The target is a TfoX N-terminal domain-containing protein from Flavobacteriaceae.

Target sequence: MAASTDYLDFILDQLSNWKTIHYKRMFGCIGLYADDLMFGIVSKELLYFKVDESNKADYLAAGSEALKLFKNNSVVASFYEVPIEILEDANQVIAWAKVSLEIQKSKDKK

Starting antibody Fv, with heavy (H:) and light (L:) chains each numbered sequentially: VH: QVQLQESGPGLVKPSETLSLTCTVSGFSVSKSDWHWVRQAPGKGLEWLGVIYPSGRTKYNTPFTSRLTISVDTSKNQFSLKLSSVTAADTAVYYCARLDRMSLDHWGQGTLVTVSS VL: EIVLTQSPDFQSVTPKEKVTITCRASQSVYSFLHWYQQKPDQSPKLLIKHASELHSGIPSRFSGSGSGTDFTLTINSLEAEDAATYYCQQSRKLPYTFGQGTKLEIK

Every structure here, and every gain, loss or tie, is computed rather than measured.

What happens when L:Ser31→Gly and L:Arg92→Ser trim two light-chain loops? L:Ser31 hydrogen-bonds to the target's Asp6 (target residues carry no prefix), while L:Arg92 rests on Phe10 and forms a salt bridge with Asp13. Predicted affinity increases, and this mutant becomes the reference, the best design so far and the base for further mutations. The new residues only graze Asp6 and Phe10, so the contacts don't explain the gain.

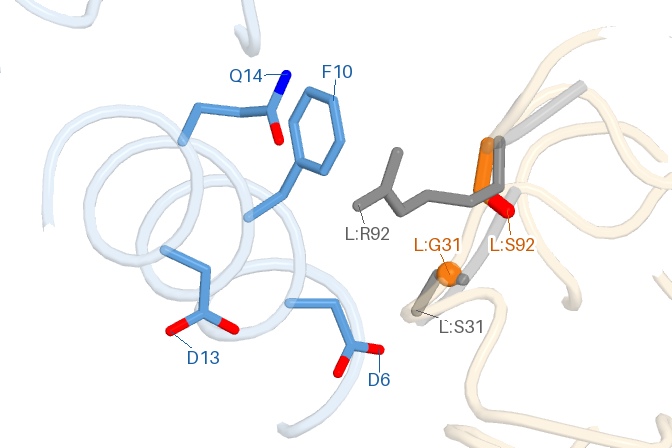
L:Ser31→Gly and L:Arg92→Ser near Asp6, Phe10 and Asp13, with old side chains gray, new ones orange and target residues blue. Dashes in these pictures mark polar contacts in a single prediction; a bond that most other predictions lack is treated as absent in the text.

What does L:Tyr30→Leu do in CDR-L1? The tyrosine lies against Asp9, Phe10 and Asp13 on a target helix and hydrogen-bonds to Asp13. The mutant ranks far lower. It cannot be placed reliably on the target, plausibly because leucine has neither the ring nor the hydroxyl.

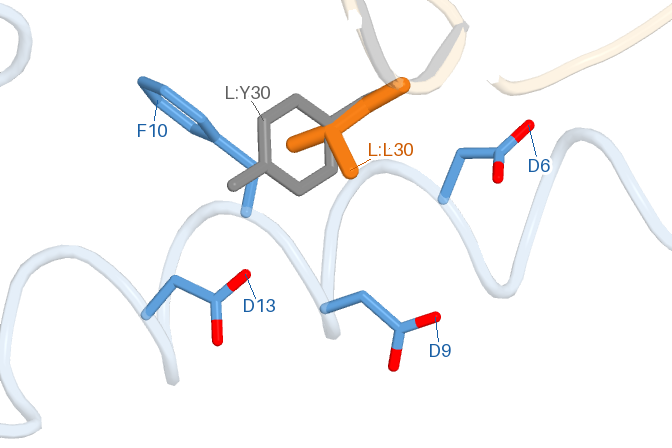
L:Tyr30→Leu, overlaid on the reference pose beside Asp9, Phe10 and Asp13.

How about L:Tyr30→Phe, which keeps a ring at that position, together with H:Pro53→Ile, where CDR-H2 touches Ala62? Predicted affinity decreases sharply. No dependable binding pose emerges, and this pair alone cannot tell us which mutation is responsible.

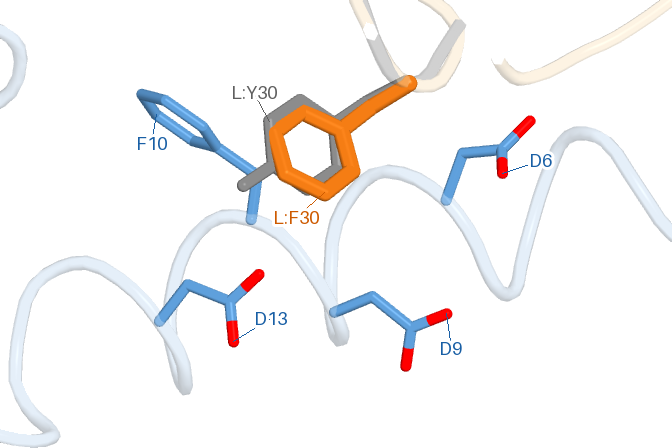
L:Tyr30→Phe, overlaid on the reference pose near Asp9, Phe10 and Asp13.

And L:Tyr30→Phe alone, which removes just the hydroxyl that bonds to Asp13? It is predicted to weaken binding greatly. The pose shifts, and the phenylalanine finds no lasting contact. The hydrogen bond probably anchors this loop, and losing it could account for both previous results.

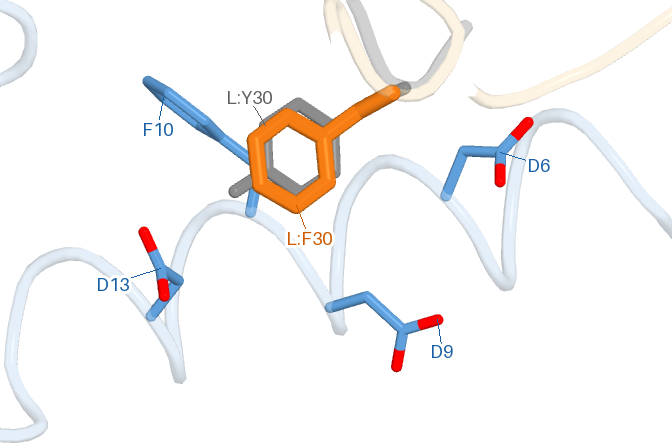
L:Tyr30→Phe with Asp6, Asp9, Phe10 and Asp13.

What if H:Ser54→Ile and H:Arg56→Met make CDR-H2 more hydrophobic? Both old residues engage Glu85, the serine by a hydrogen bond and the arginine by a salt bridge. This mutant ranks far below the reference. Its placement is uncertain, but a likely cost is that neither new side chain offers the carboxylate a polar partner.

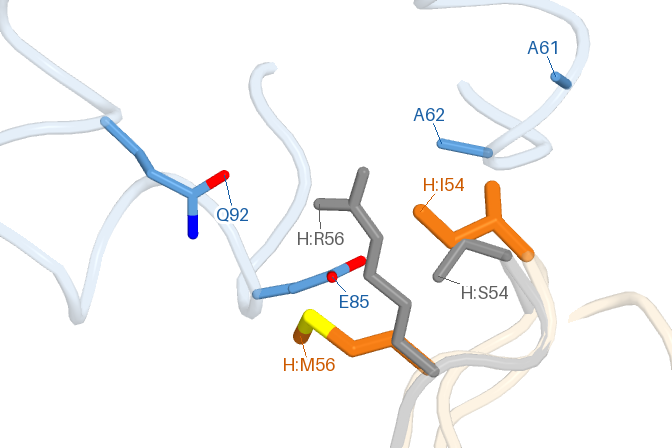
H:Ser54→Ile and H:Arg56→Met, overlaid on the reference pose near Ala62 and Glu85.

How does H:Pro53→Lys fare, replacing the proline that sits against Ala62? It is predicted to strengthen binding and joins the reference. The lysine only brushes Ala62 and Gly63. Nearby, H:Tyr52 gains packing against Ile84 as H:Leu98 loses it, and H:Arg56 gives up its salt bridge to Glu85. A freer backbone or extra positive charge near this acidic surface may help, though the contacts don't settle it.

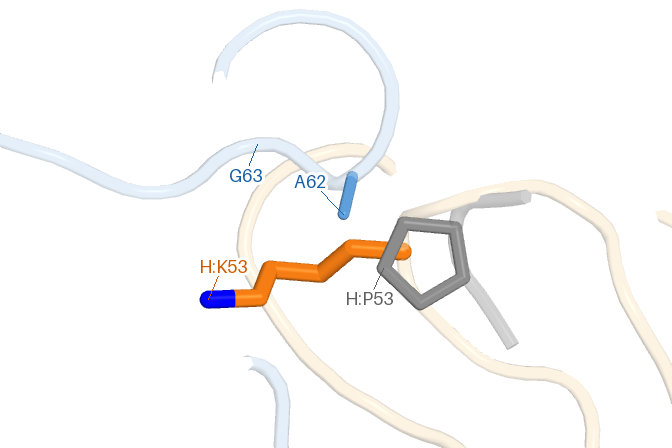
H:Pro53→Lys beside Ala62 and Gly63.

What does a lysine do in CDR-L1, where L:Gly31→Lys replaces a residue that hardly reaches Asp6? Predicted affinity decreases. The lysine lies against Asp6 without forming a salt bridge. This spot may favor glycine's small size or backbone freedom over an opposite charge.

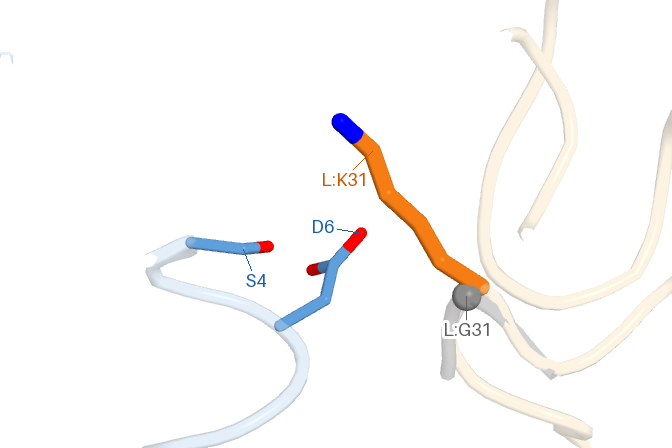
L:Gly31→Lys beside Ser4 and Asp6.

What comes of combining L:Gly31→Asn, L:Phe32→Met and L:Ser92→Trp? The phenylalanine nestles against Tyr7 and Phe10, while the glycine and serine skim Asp6 and Phe10, respectively. The mutant ranks much lower. With no trustworthy pose, we can only suspect the lost ring or crowding from the added bulk.

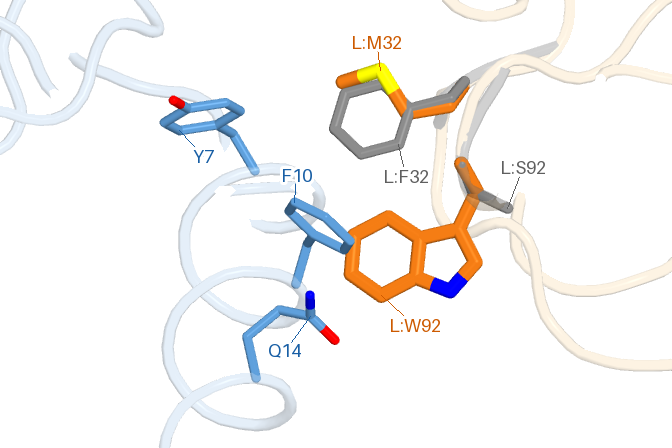
L:Phe32→Met and L:Ser92→Trp, overlaid on the reference pose near Tyr7, Phe10 and Gln14.

What about H:Arg100→His in CDR-H3, paired with the reversion L:Gly31→Ser? The arginine makes only glancing contact with Lys44, as the glycine does with Asp6. The pair is predicted to weaken binding. Yet both new residues make contact, histidine with Leu46 and serine with Asp6. Losing glycine may again be the cost, although the two effects aren't separated.

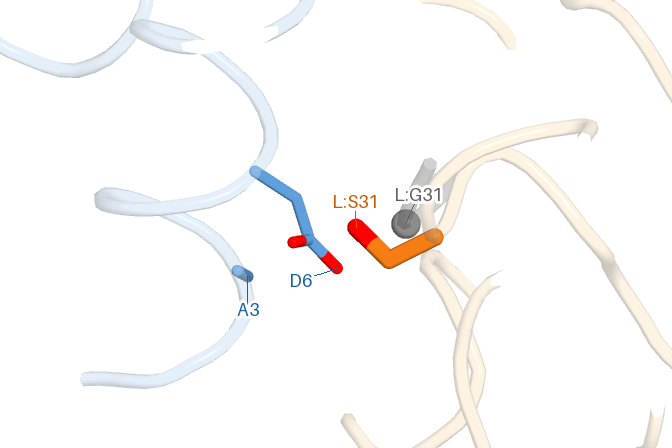
L:Gly31→Ser beside Ala3 and Asp6.

What does H:Asp33→Tyr do in CDR-H1, where the aspartate scarcely meets Ile84? Predicted affinity is about unchanged, and the reference stays. The tyrosine settles against Ile84, while H:Tyr52 adds packing with Glu88 and H:Lys53 with Gly63. A ring seems a natural neighbor for isoleucine, but the extra contacts bring no clear benefit here.

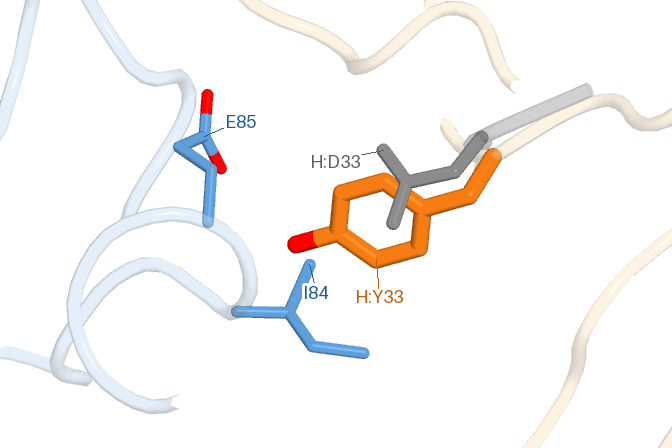
H:Asp33→Tyr beside Ile84 and Glu85.

Where do L:Gly31→Ser and L:Phe32→Leu take the design? They replace the glycine near Asp6 and the ring that meets both Tyr7 and Phe10. The mutant ranks lower. Serine contacts Asp6, but leucine keeps only Phe10, and the framework residue L:Ser67 loses its hydrogen bond to Asp6. Gains elsewhere, including a restored salt bridge from H:Arg56 to Glu85, apparently don't compensate.

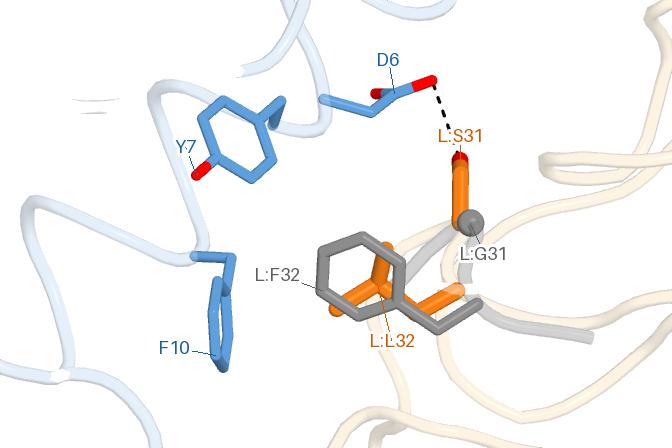
L:Gly31→Ser and L:Phe32→Leu with Asp6, Tyr7 and Phe10.

What follows from H:Tyr52→Glu, H:Ser54→Gly and H:Leu98→Phe together? The tyrosine covers Ile84 and Glu85 and hydrogen-bonds to Glu88, the serine touches Ala62 and bonds to Glu85, and the leucine just reaches Ile84. Predicted affinity decreases steeply. No convincing pose turns up, possibly because two hydrogen-bond donors are gone and a new negative charge faces two glutamates.

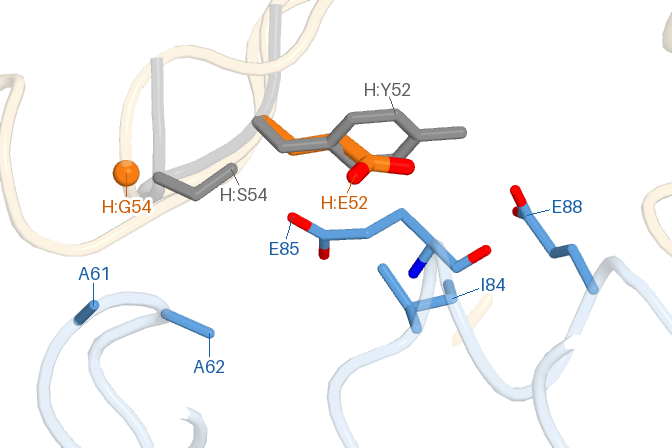
H:Tyr52→Glu and H:Ser54→Gly, overlaid on the reference pose near Ile84, Glu85 and Glu88.

What if H:Lys53→Arg accompanies two reversions, L:Gly31→Ser and L:Ser92→Arg? The outgoing residues touch the target lightly: lysine at Ala62 and Gly63, glycine at Asp6, serine at Phe10. The mutant ranks about level with the reference and is not kept. H:Arg53 bonds to the Ala62 backbone and forms a salt bridge with Glu81, L:Ser31 hydrogen-bonds to Asp6, and L:Arg92 pairs with Asp13 again. The cost of stripping water from these polar groups may cancel what their bonds earn.

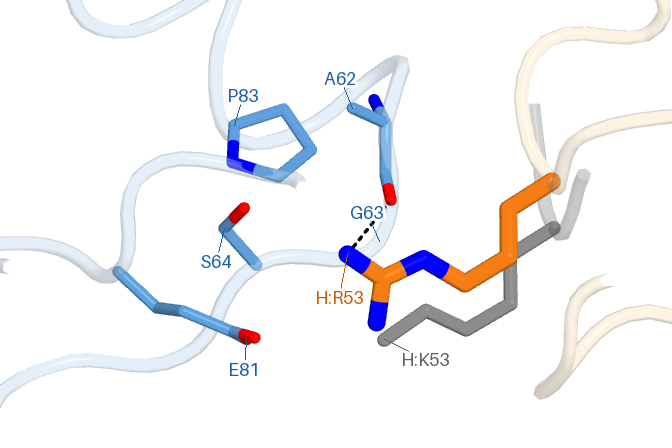
H:Lys53→Arg with Ala62, Gly63 and Glu81.

What is the effect of H:Tyr52→Pro with L:Ser92→Thr? The tyrosine lies across Ile84 and Glu85 and bonds to Glu88, while the CDR-L3 serine sits at the edge of Phe10. Binding is predicted to weaken greatly. The mutant's position on the target is unclear. Proline, which lacks both the aromatic ring and the hydroxyl and constrains the backbone, seems a likelier cause than threonine's extra methyl group, though this pair can't prove it.

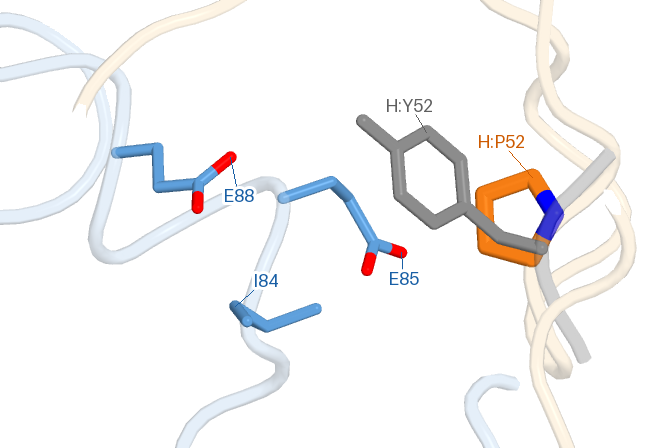
H:Tyr52→Pro with Ile84, Glu85 and Glu88.

How do H:Asp33→Tyr and H:Arg100→His behave alongside H:Met101→His? The methionine, in CDR-H3, leans on Ile84, while the aspartate grazes Ile84 and the arginine Lys44. Predicted affinity increases, and all three enter the reference. H:His101 fits against Tyr7, Glu45 and Ile84 and hydrogen-bonds to the Glu45 backbone. H:Tyr33 contacts Ile84 and bonds to its backbone, H:His100 meets Leu46, and L:His50 now touches Glu45. Since the other two mutations brought no gain in earlier mutants, H:His101 is a tempting explanation, but it arrives in company and the credit belongs to the trio.

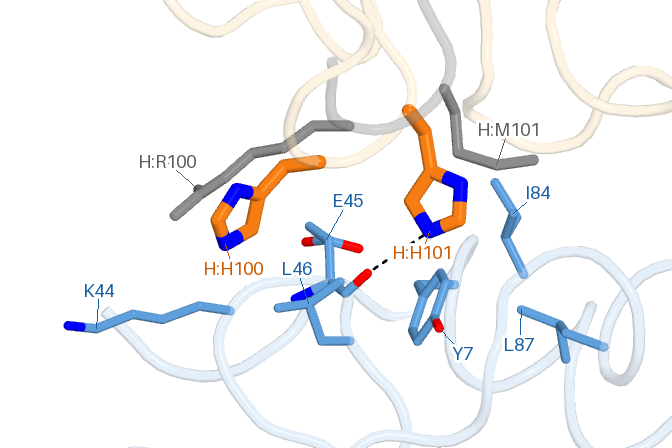
H:Arg100→His and H:Met101→His with Tyr7, Glu45, Leu46 and Ile84.

What does L:Phe32→Val do, swapping the ring against Tyr7 and Phe10 for a short, branched side chain? The mutant ranks lower. Valine still meets Phe10 but not Tyr7. Elsewhere, H:His101 gains a hydrogen bond to Tyr7 and loses its packing with Glu45, and L:Glu53 comes close to the like-charged Glu45. As with leucine, the smaller side chain probably cannot span both target rings.

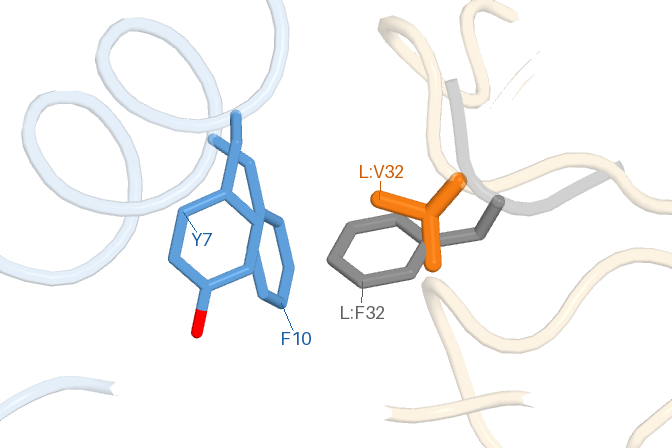
L:Phe32→Val beside Tyr7 and Phe10.

The best design overall carries H:Asp33→Tyr, H:Pro53→Lys, H:Arg100→His, H:Met101→His, L:Ser31→Gly and L:Arg92→Ser. It ranks far higher than the starting antibody, and its interface is predicted with confidence.

Final sequence: VH: QVQLQESGPGLVKPSETLSLTCTVSGFSVSKSYWHWVRQAPGKGLEWLGVIYKSGRTKYNTPFTSRLTISVDTSKNQFSLKLSSVTAADTAVYYCARLDHHSLDHWGQGTLVTVSS VL: EIVLTQSPDFQSVTPKEKVTITCRASQSVYGFLHWYQQKPDQSPKLLIKHASELHSGIPSRFSGSGSGTDFTLTINSLEAEDAATYYCQQSSKLPYTFGQGTKLEIK

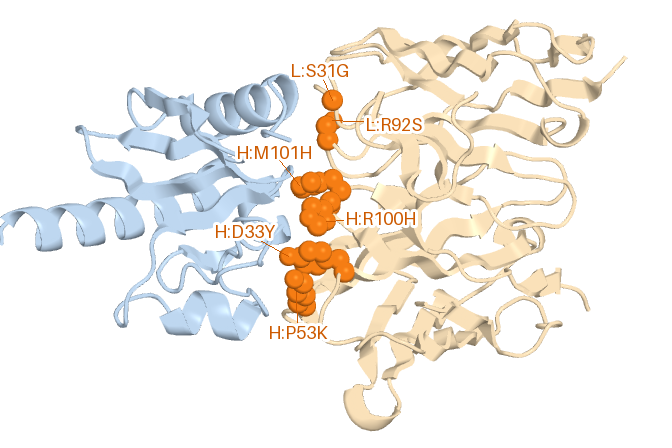
The final complex, with the target pale blue, the antibody pale orange and side chains that differ from the start as orange spheres.

So what does this target want from a binder? The predictions favor side chains that both pack and donate hydrogen bonds on its two acidic helices. The clearest case is L:Tyr30, whose hydroxyl bonds to Asp13. H:Tyr52 appears to play a similar part at Glu88, with H:Ser54 serving Glu85, though the evidence there comes from combined mutations. The predictions also favor an aromatic L:Phe32 spanning Tyr7 and Phe10 and, as a set, the polar rings of H:Tyr33, H:His100 and H:His101 around Ile84, Leu46 and Glu45. At the lighter contacts, they prefer H:Lys53 to proline, and the small L:Gly31 and L:Ser92, taken together, to the original pair.

They disfavor removing the hydrogen-bond donors that face Asp13, Glu85 and Glu88, trading L:Phe32 for an aliphatic side chain, and putting lysine in place of L:Gly31. Avoid chasing contacts for their own sake, too: several mutants gain packing or salt bridges and rank no higher.